# Mutations in an antibody Fv against Gar1

The target was the H/ACA RNA-protein complex protein Gar1 from unclassified Candidatus Bathyarchaeota.

Target sequence: MKRLQRVGHVLHLSSNRNLIVRAEGRLPKIGWKAVDENLKVVGEIFDIIGPVSSPYISIRPKTQNIESFVGKPVYVIVPSHEREKRKR

Starting Fv, numbered sequentially along each chain: VH: QVQLVQSGAEVKKPGSSVKVSCKASGGTFSNDDISWVRQAPGQGLEYLGYIDLSDGVANYNEKFKGRVTITADKSTSTAYMELSSLRSEDTAVYYCAREINNEEHVGTGLDVWGQGTMVTVSS VL: DVVMTQSPLSLPVTLGQPASISCRSSQSLQDPVYDLLLNWFQQRPGQSPRRLIYKVSNRDSGVPDRFSGSGSGTDFTLKISRVEAEDVGVYYCMQMQNDSETFGQGTKLEIK

The two are predicted to dock like this:
């Protein structure tokens, strides 16, 4: 089954107009779909950047009016086969 | 309105294979999971596996791994379950079930069910 | 693998009285990141299963408000506040929390 995972809040836009998010938890994988809190499409995970202790997520937008996301939470849809397995 | 319509009943001999179809109507097919569940006569529900339609990746209950294959054809909005090396113990009603993923719900699990397909394995 | 154990397996109830069905998992279903994927299904005689409750406590559209779900960790409960004749059938819990999706054995609800 698919899962919804919080990534963090959008801090700002990069020079190439990607959304920059400071990671608040588990890191997403490149290519995963990013949505807002209303499940509307934001874009997809483009890159994971910055220091290992405080990583940032670059999101390639796939929608209009991307400035409106600054300060808002972003989520990813976790593919069903990417679910974290419990250790025995 | 989302509906799942399954192929008709099948009678099979031991050692053969069966392929059940599950055609979806309504909604967006490509964001969903399609799961397969069976029920032997007078018994409970048993999970077989699923296919994630967003990436085409299937996952199987370990009990059936190696005998079950789950596939999908997005152009016809149809999922398939094939069970090989049939035994009399495989006699059951086979259900498909859908996890709809849209602007309202993600990851709620098995919210729409097909009508079931009876598969009888007899010598 | 996670084992889901339902209690009771047979539940005769007088019309209008409450009913309670227990579902216990062999491992905790709590996750620090994801919602609990514990669902309840009803199967009326001769019909396909129907989802009643998703993610422990969320009632599906069209399900009467006499049905409610609760629980956490290893212990989950489906309650029917006042049983009606149409509630006859078998009730299943199901966990989808990990890659070993598992149903309980079912609880057959009958009217006395």
């Amino acid at each position: 089954m698919k899962r919804l995972q919080r990534v963090g809040h959008v801090l700002h836009l990069s020079s190439n107009r990607n959304l920059i998010v400071r990671a608040e938890g588990r890191l997403p994988k490149i290519g995963w779909k990013a949505v807002d809190e209303n499940l509307k499409v934001v874009g997809e995970i483009f890159d994971i950047i910055g220091p290992v202790s405080s990583p940032y997520i670059s999101i390639r937008p796939k929608t209009q009016n991307i400035e409106s996301f600054v300060g808002k939470p972003v989520y990813v849809i976790v593919p069903s086969h990417e679910r974290e397995k419990r250790k025995r | 309105q989302v509906q799942l319509v399954q192929s008709g009943a099948e009678v099979k001999k031991p050692g053969s294979s069966v392929k059940v179809s599950c055609k979806a109507s309504g909604g967006t097919f490509s964001n969903d999971d399609i799961s397969w569940v069976r029920q032997a006569p007078g018994q409970g529900l048993e999970y077989l596996g699923y296919i994630d339609l967003s990436d085409g990746v299937a996952n199987y209950n370990e009990k059936f791994k190696g005998r079950v294959t789950i596939t999908a054809d997005k152009s016809t909005s149809t999922a398939y379950m094939e069970l090989s090396s049939l035994r009399s113990e495989d006699t059951a009603v086979y259900y498909c079930a859908r996890e709809i993923n849209n602007e309202e719900h993600v990851g709620t699990g098995l919210d729409v069910w097909g009508q079931g397909t009876m598969v009888t394995v007899s010598s | 693998d996670v084992v889901m154990t339902q209690s009771p397996l047979s539940l005769p109830v007088t019309l209008g009285q409450p009913a309670s069905i227990s579902c216990r998992s062999s491992q905790s279903l709590q996750d620090p990141v994801y919602d609990l994927l514990l669902n309840w299904f009803q199967q009326r005689p001769g019909q396909s299963p129907r989802r009643l409750i998703y993610k422990v406590s969320n009632r599906d559209s069209g399900v009467p408000d006499r049905f409610s779900g609760s629980g956490s960790g290893t212990d989950f409960t489906l309650k029917i506040s006042r049983v009606e004749a149409e509630d006859v059938g078998v009730y299943y819990c199901m966990q989808m929390q990990n890659d070993s999706e598992t149903f309980g054995q079912g609880t057959k609800l009958e009217i006395k």

All structures and outcomes came from computed predictions of the interface, with nothing measured in a lab.

## VH D32E

With VH D32E, the candidate ranked lower than the starting design. Asp32, in CDR-H1, had only grazed target Lys2. Glutamate kept the charge on a longer side chain, but the complex could not be modelled with confidence, and so faint a contact did not explain the loss.

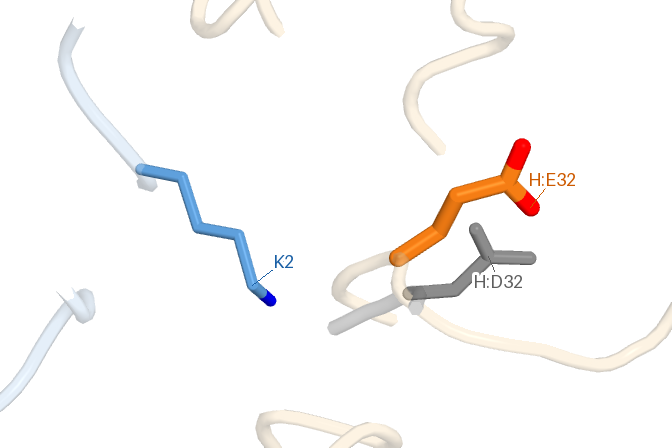
VH D32E beside target Lys2, with the old side chain in gray, the new one in orange and target residues in blue. Each close-up shows one of several predicted models, with close polar atoms joined by dashes; the text goes by what most predictions agree on, which may be fewer bonds.

## VL Q30D/P32W

The CDR-L1 pair VL Q30D/P32W was expected to hurt binding. The backbone of VL Gln30 had hydrogen-bonded to target Arg86, while VL Pro32 had no lasting contact. No reliable pose emerged. Exchanging a rigid proline for bulky tryptophan may have reshaped the loop, though neither mutation was tested alone.

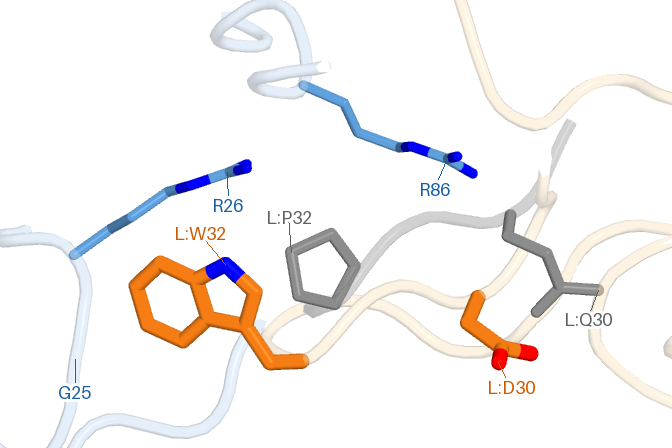
VL Q30D/P32W with target Gly25, Arg26 and Arg86.

## VL N98D

Computed binding went up sharply with VL N98D, which became the running best. In CDR-L3, Asn98 had brushed target Arg3, Arg83 and Arg86, and aspartate stayed in light contact with Arg3 and Arg86. It formed no salt bridge, but a negative charge plausibly suited these basic surroundings.

Contacts also changed elsewhere. The salt bridge to target Lys2 passed from VH Asp33 and Asp52 to VH Asp32, VH Asp33 gained a hydrogen bond to that lysine's backbone, and VH Tyr50 settled against target Met1.

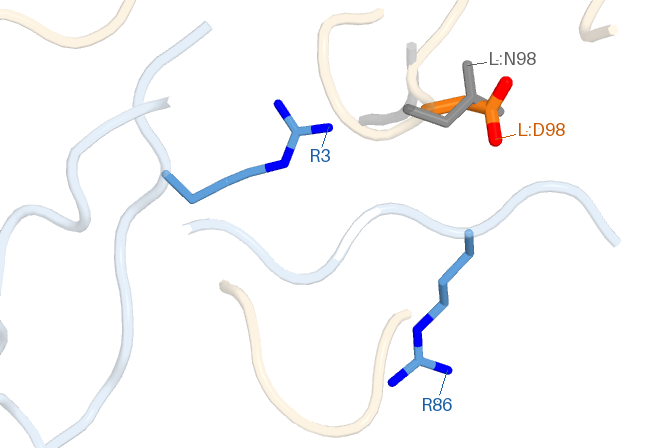
VL N98D near target Arg3 and Arg86, with the old binder laid onto the new pose.

## VL M96Q/E101I

The modelled interface deteriorated severely under VL M96Q/E101I. In the running best, both CDR-L3 residues lay against target Met1. VL Glu101 also hydrogen-bonded to its backbone, and the backbone of VL Met96 bonded to target Arg3. The candidate had no dependable pose. Making one position polar and the other hydrophobic may have spoiled the fit around the target's N-terminus.

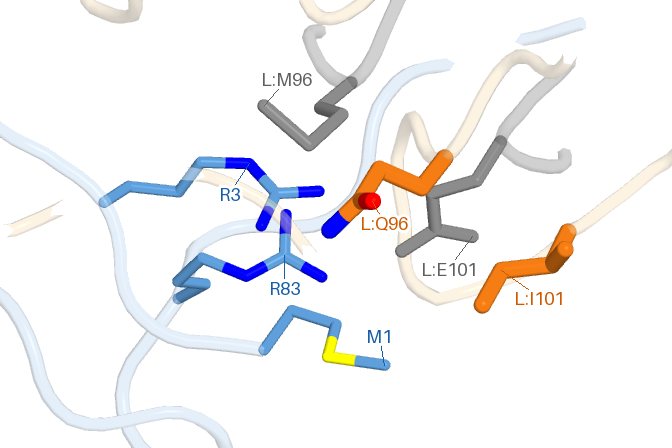
VL M96Q/E101I with target Met1, Arg3 and Arg83.

## VH V57T / VL D31E

The candidate carrying VH V57T / VL D31E was predicted to bind more weakly. Val57 in CDR-H2 had lacked a steady contact, whereas threonine rested on target Ser80 and His81. Asp31 in CDR-L1 had skimmed target Arg86, whereas glutamate formed a salt bridge with target Arg6 and a hydrogen bond with Tyr75. The pose shifted, however, and VH Asp32 and Asp33 lost bonds to target Lys2, which may have outweighed those gains.

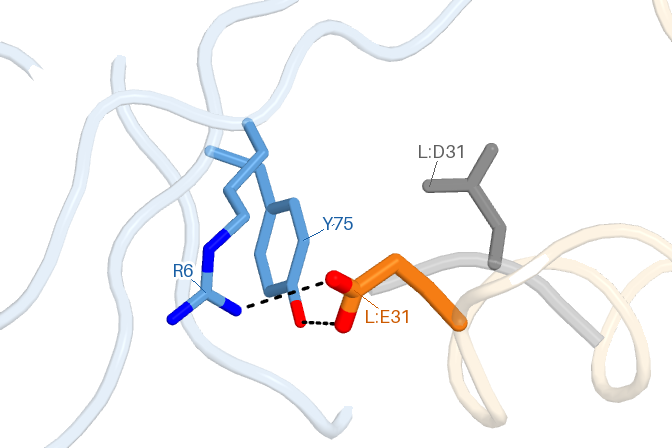
VL D31E with target Arg6 and Tyr75, the old binder superimposed on the new pose.

## VH D52Q

VH D52Q ranked far lower than the running best. Asp52, in CDR-H2, had sat against target Ser80 and hydrogen-bonded to both the backbone and side chain of target His81. The glutamine candidate could not be placed confidently, suggesting that this site depended on aspartate's short reach, its charge or both.

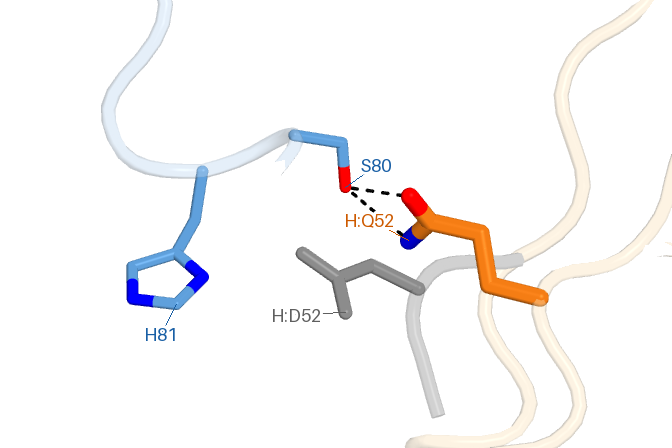
VH D52Q with target Ser80 and His81.

## VH S54E/E104K

Computed binding fell steeply with VH S54E/E104K. Ser54 in CDR-H2 had hydrogen-bonded to target His81, and Glu104 in CDR-H3 had paired backbone to backbone with target Val41. The new pose was uncertain. Crowding at VH 54 or charge reversal at VH 104, near a lysine-bearing target loop, could each have contributed.

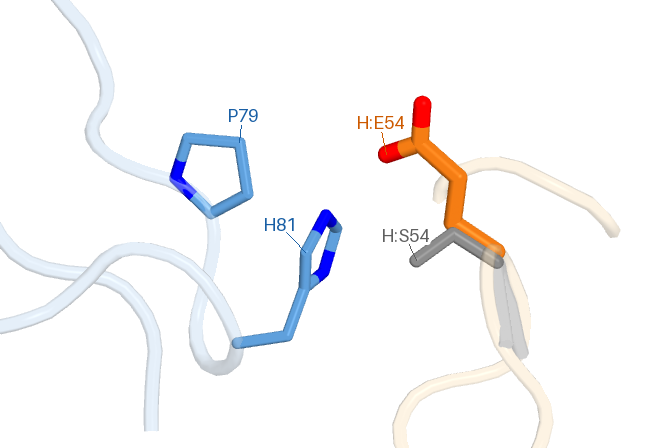
VH S54E near target Pro79 and His81, with the candidate laid onto the earlier pose.

## VH E104H

VH E104H was expected to hurt. The CDR-H3 backbone bond to target Val41 disappeared, leaving histidine in marginal contact with target Leu39. As the pose shifted, target Lys2 returned from VH Asp32 to Asp33 and Asp52, and VH Tyr50 left target Met1. The side chain apparently influenced loop placement even though the original bond ran through the backbone.

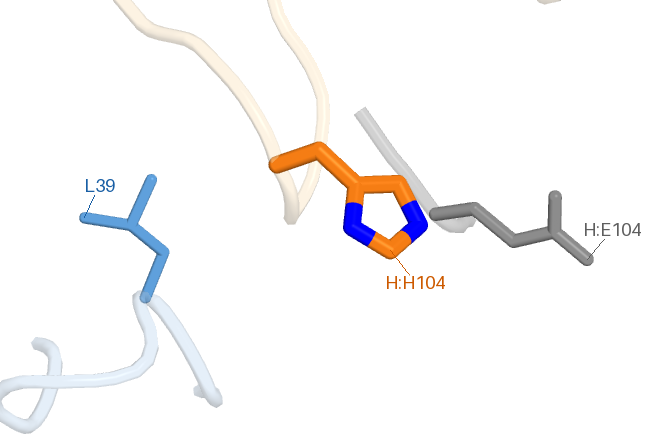
VH E104H beside target Leu39, with the old binder laid onto the new pose.

## VH E99K

Much weaker binding was predicted for VH E99K. Glu99, in CDR-H3, had lain against target Lys2 and formed a salt bridge with it. No trustworthy pose remained after the charge reversal, probably because an attraction had become a repulsion between lysines.

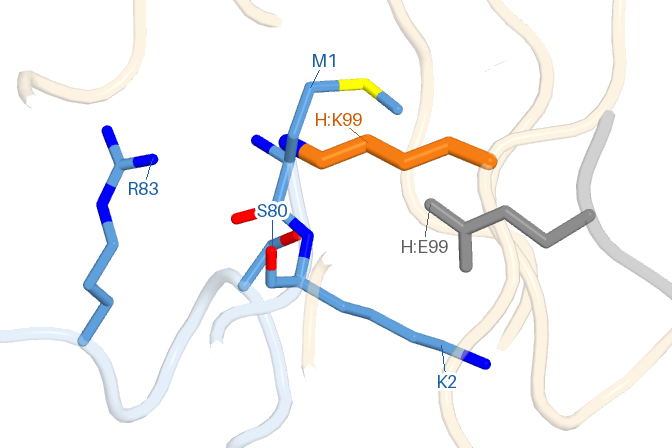
VH E99K with target Met1, Lys2, Ser80 and Arg83, the candidate superimposed on the earlier pose.

## VH N101Q / VL E101V

The modelled interface deteriorated with VH N101Q / VL E101V. Asn101 in CDR-H3 had hydrogen-bonded to target Lys33, which the longer glutamine merely brushed. In CDR-L3, valine could not reproduce the bond from Glu101 to the backbone of target Met1 and hardly reached that residue. VL Tyr34 also came away from target Gln5. Either missing hydrogen bond might have accounted for the decline.

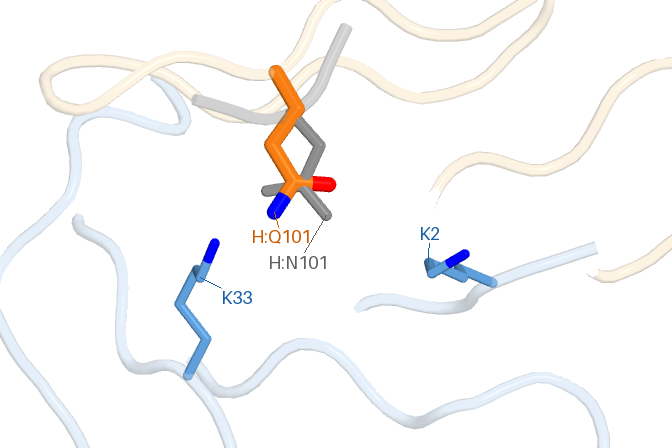
VH N101Q with target Lys2 and Lys33.

## VH S54R/D55L

The CDR-H2 pair VH S54R/D55L ranked far lower. Both original residues had met target His81, serine through a hydrogen bond and aspartate through packing. The candidate found no convincing pose. Larger side chains and a more positive loop may have been a poor match for this short helix on a basic target.

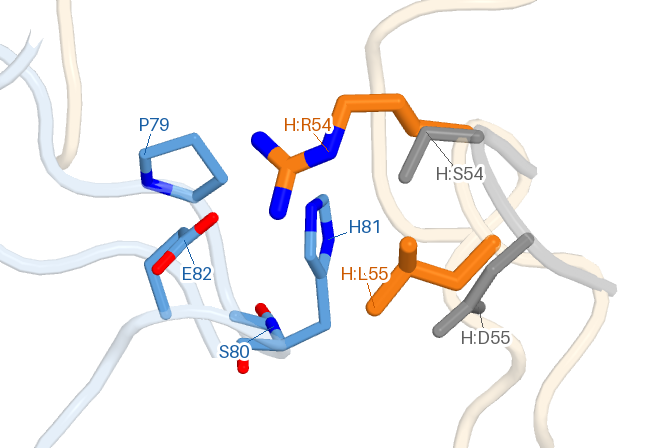
VH S54R/D55L with target Pro79, Ser80, His81 and Glu82, the candidate laid onto the earlier pose.

## VH E104Y / VL Y34L

VH E104Y / VL Y34L was predicted to bind more tightly, and both mutations joined VL N98D in the running best. VH Tyr104 preserved the backbone bond to target Val41. In CDR-L1, Tyr34 had contacted target Arg3, Gln5, Val78 and Arg83 and bonded to the Glu84 backbone. Leucine instead nestled against target Leu4 and Tyr75 in a shifted pose, where VH Tyr50 gained hydrogen bonds to target Ser80 and Arg83.

Leucine's hydrophobic surroundings offered a plausible reason for the gain, although this candidate did not separate the two mutations.

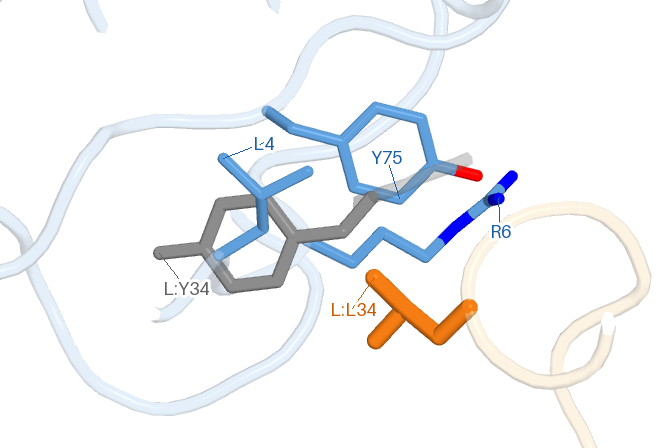
VL Y34L with target Leu4, Arg6 and Tyr75, the old binder laid onto the new pose.

## VH V57L / VL L34W

Together, VH V57L / VL L34W sent computed binding far down. VH Val57 had been resting on target Ser80 and His81, and VL Leu34 on target Leu4 and Tyr75. Both replacements were larger and may have overfilled those sites, but there was no reliable pose in which to check.

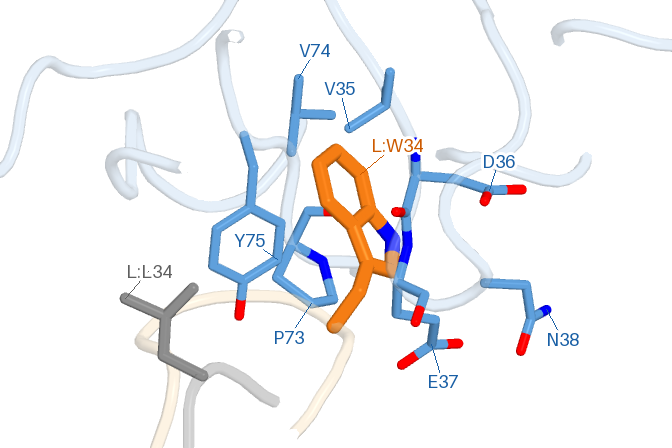
VL L34W near target residues including Val35, Glu37 and Tyr75, with the candidate laid onto the earlier pose.

## VH N101Y/Y104E

The modelled interface improved with VH N101Y/Y104E, making it the running best. VH Asn101 had only grazed target Lys2, whereas tyrosine lay against it, as an aromatic ring can along a lysine's hydrocarbon chain. Restoring glutamate at VH 104 gave up the backbone bond to target Val41 for faint contact with Leu39 and Lys40. Meanwhile, VH His105 gained packing with target Leu39, and VL Gln97 with target Leu4. The added packing may have driven the improvement, but neither mutation could be credited alone.

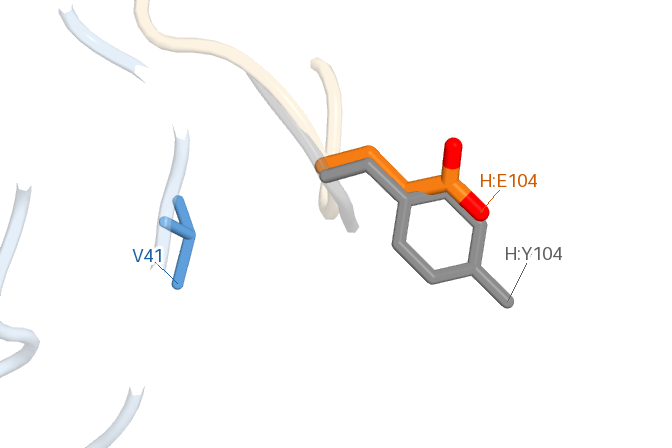
VH Y104E with target Val41.

## VH E99L / VL L34Y

VH E99L / VL L34Y was expected to hurt greatly. VH Leu99 contacted target Met1 and Lys2 but lacked glutamate's hydrogen bond to the Lys2 backbone. VL Tyr34 left target Leu4 and Tyr75, returning to Arg3, Val78 and Arg83 and bonding to Arg26 and the Glu84 backbone. The pose moved, and VH Tyr50 and Val57 lost contacts with target Ser80. Tyrosine's new bonds apparently did not make up for the arrangement that was lost.

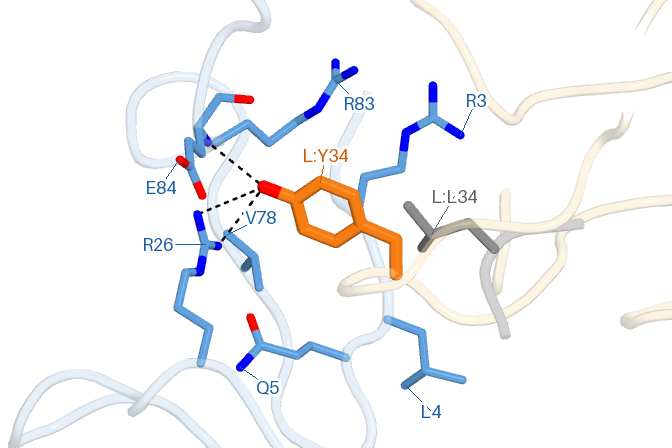
VL L34Y with target residues including Arg3, Arg26, Val78, Arg83 and Glu84, the old binder laid onto the new pose.

## VH Y101K

With VH Y101K, the Fv was predicted to bind far more weakly. The ring that had lain against target Lys2 gave way to a like charge close beside it. VH Glu99 lost its hydrogen bond and packing with that lysine, and VH His105 parted from target Leu39. Repulsion, together with removal of the ring, probably unsettled neighboring parts of CDR-H3.

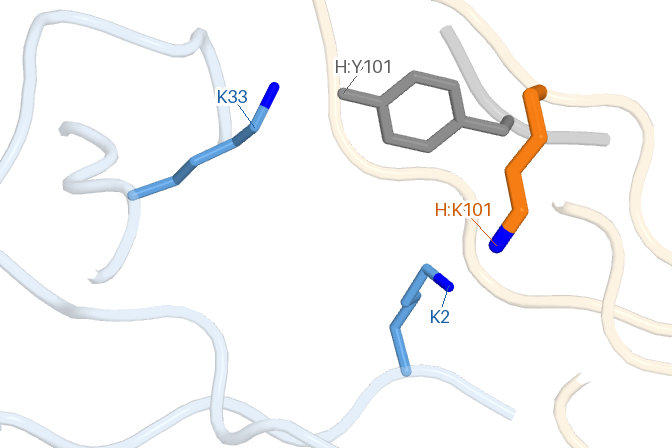
VH Y101K with target Lys2 and Lys33.

## VL V33H

A large drop in computed binding followed VL V33H. Val33, in CDR-L1, had fitted against target Glu37 and Tyr75. Histidine lay instead on target Gly25 and Arg26, hydrogen-bonding to the latter's backbone. In the altered pose, VH Tyr50 lost its bond to target Ser80, and VH Val57 left Ser80 and His81. The larger, more polar ring seemed unable to take valine's place.

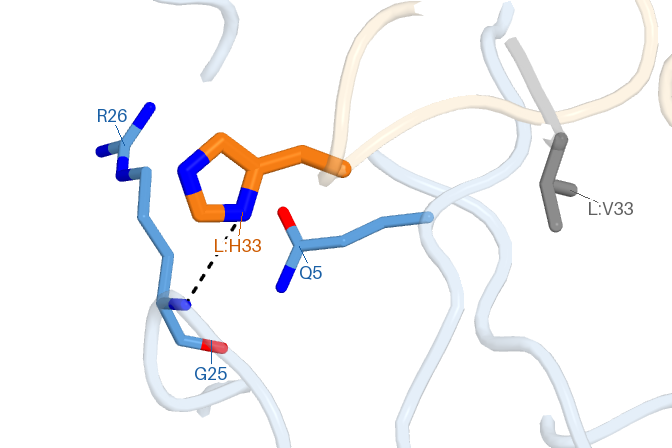
VL V33H with target Gln5, Gly25 and Arg26, the old binder superimposed on the new pose.

## VH E99Y / VL K55V

The candidate with VH E99Y / VL K55V ranked much lower. VH Tyr99 still lay against target Lys2 but no longer bonded to its backbone. In CDR-L2, Lys55 had skimmed target Asn38 and Leu39, and valine made fuller contact with Leu39. The pose shifted, costing VL Asp31 its hydrogen bond and VL Leu34 its packing with target Tyr75. These losses may have outweighed the hydrophobic gain, though each mutation's share was unknown.

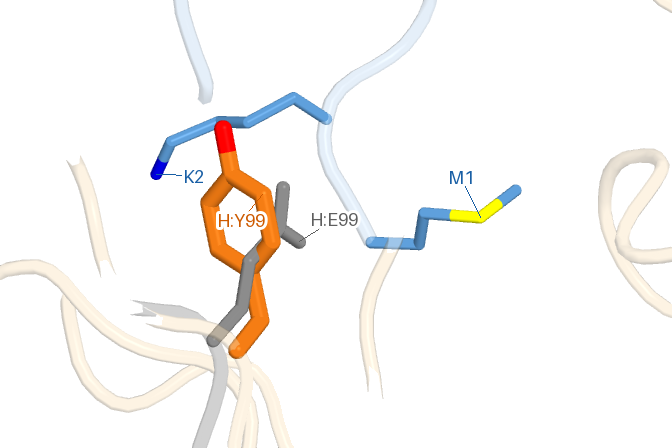
VH E99Y with target Met1 and Lys2.

## VH N101Y with VL Y34L/N98D

The best design overall carried VH N101Y and VL Y34L/N98D, with VH 104 back at its original glutamate. It ranked far higher than the start, and its interface was predicted with confidence.

Final Fv: VH: QVQLVQSGAEVKKPGSSVKVSCKASGGTFSNDDISWVRQAPGQGLEYLGYIDLSDGVANYNEKFKGRVTITADKSTSTAYMELSSLRSEDTAVYYCAREIYNEEHVGTGLDVWGQGTMVTVSS VL: DVVMTQSPLSLPVTLGQPASISCRSSQSLQDPVLDLLLNWFQQRPGQSPRRLIYKVSNRDSGVPDRFSGSGSGTDFTLKISRVEAEDVGVYYCMQMQDDSETFGQGTKLEIK

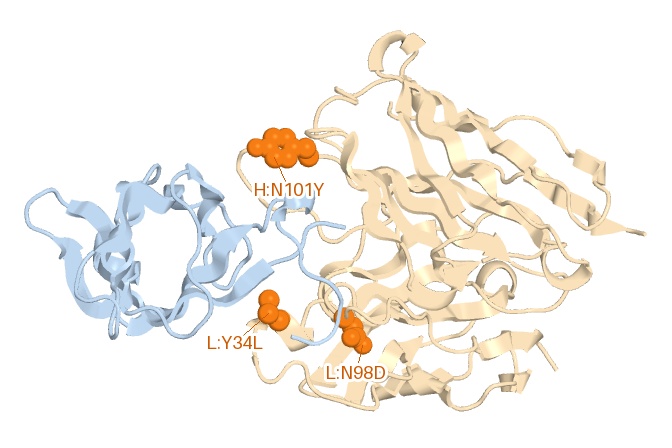
The whole final complex, with the target in pale blue, the binder in pale orange and side chains that differ from the start as orange spheres.

## What the predictions favored

The predictions favored acidic and aromatic side chains around the target's N-terminus. Target Lys2 formed salt bridges with VH Asp33 and Asp52, bonded through its backbone to VH Glu99, and lay against VH Tyr101. Target Met1 sat among VH Tyr47, VH Tyr50 and VL Met94. Aspartate at VL 98 gave the clearest single gain, perhaps by complementing nearby target arginines.

Compact hydrophobic residues were preferred around target Leu4 and Tyr75, where VL Val33 and Leu34 supplied packing and VL Asp31 added bonds to target Arg6 and Tyr75. VH Val106 covered target Val35 and Ile77, though it was never varied. Near target Ser80 and His81, the best design kept VH Asp52, Ser54, Asp55 and Val57, while VL Glu101 paired with target Arg83.

The predictions weighed most clearly against lysine at VH 99 or 101, glutamine at VH 52 and histidine at VL 33, each of which caused a large loss alone. Every candidate that replaced VH Glu99 or VL Glu101 ranked lower, although most carried a second mutation. New local contacts did not ensure a higher rank, so the predictions favored judging each mutation by the whole interface, especially around target Lys2, Tyr75 and Ser80.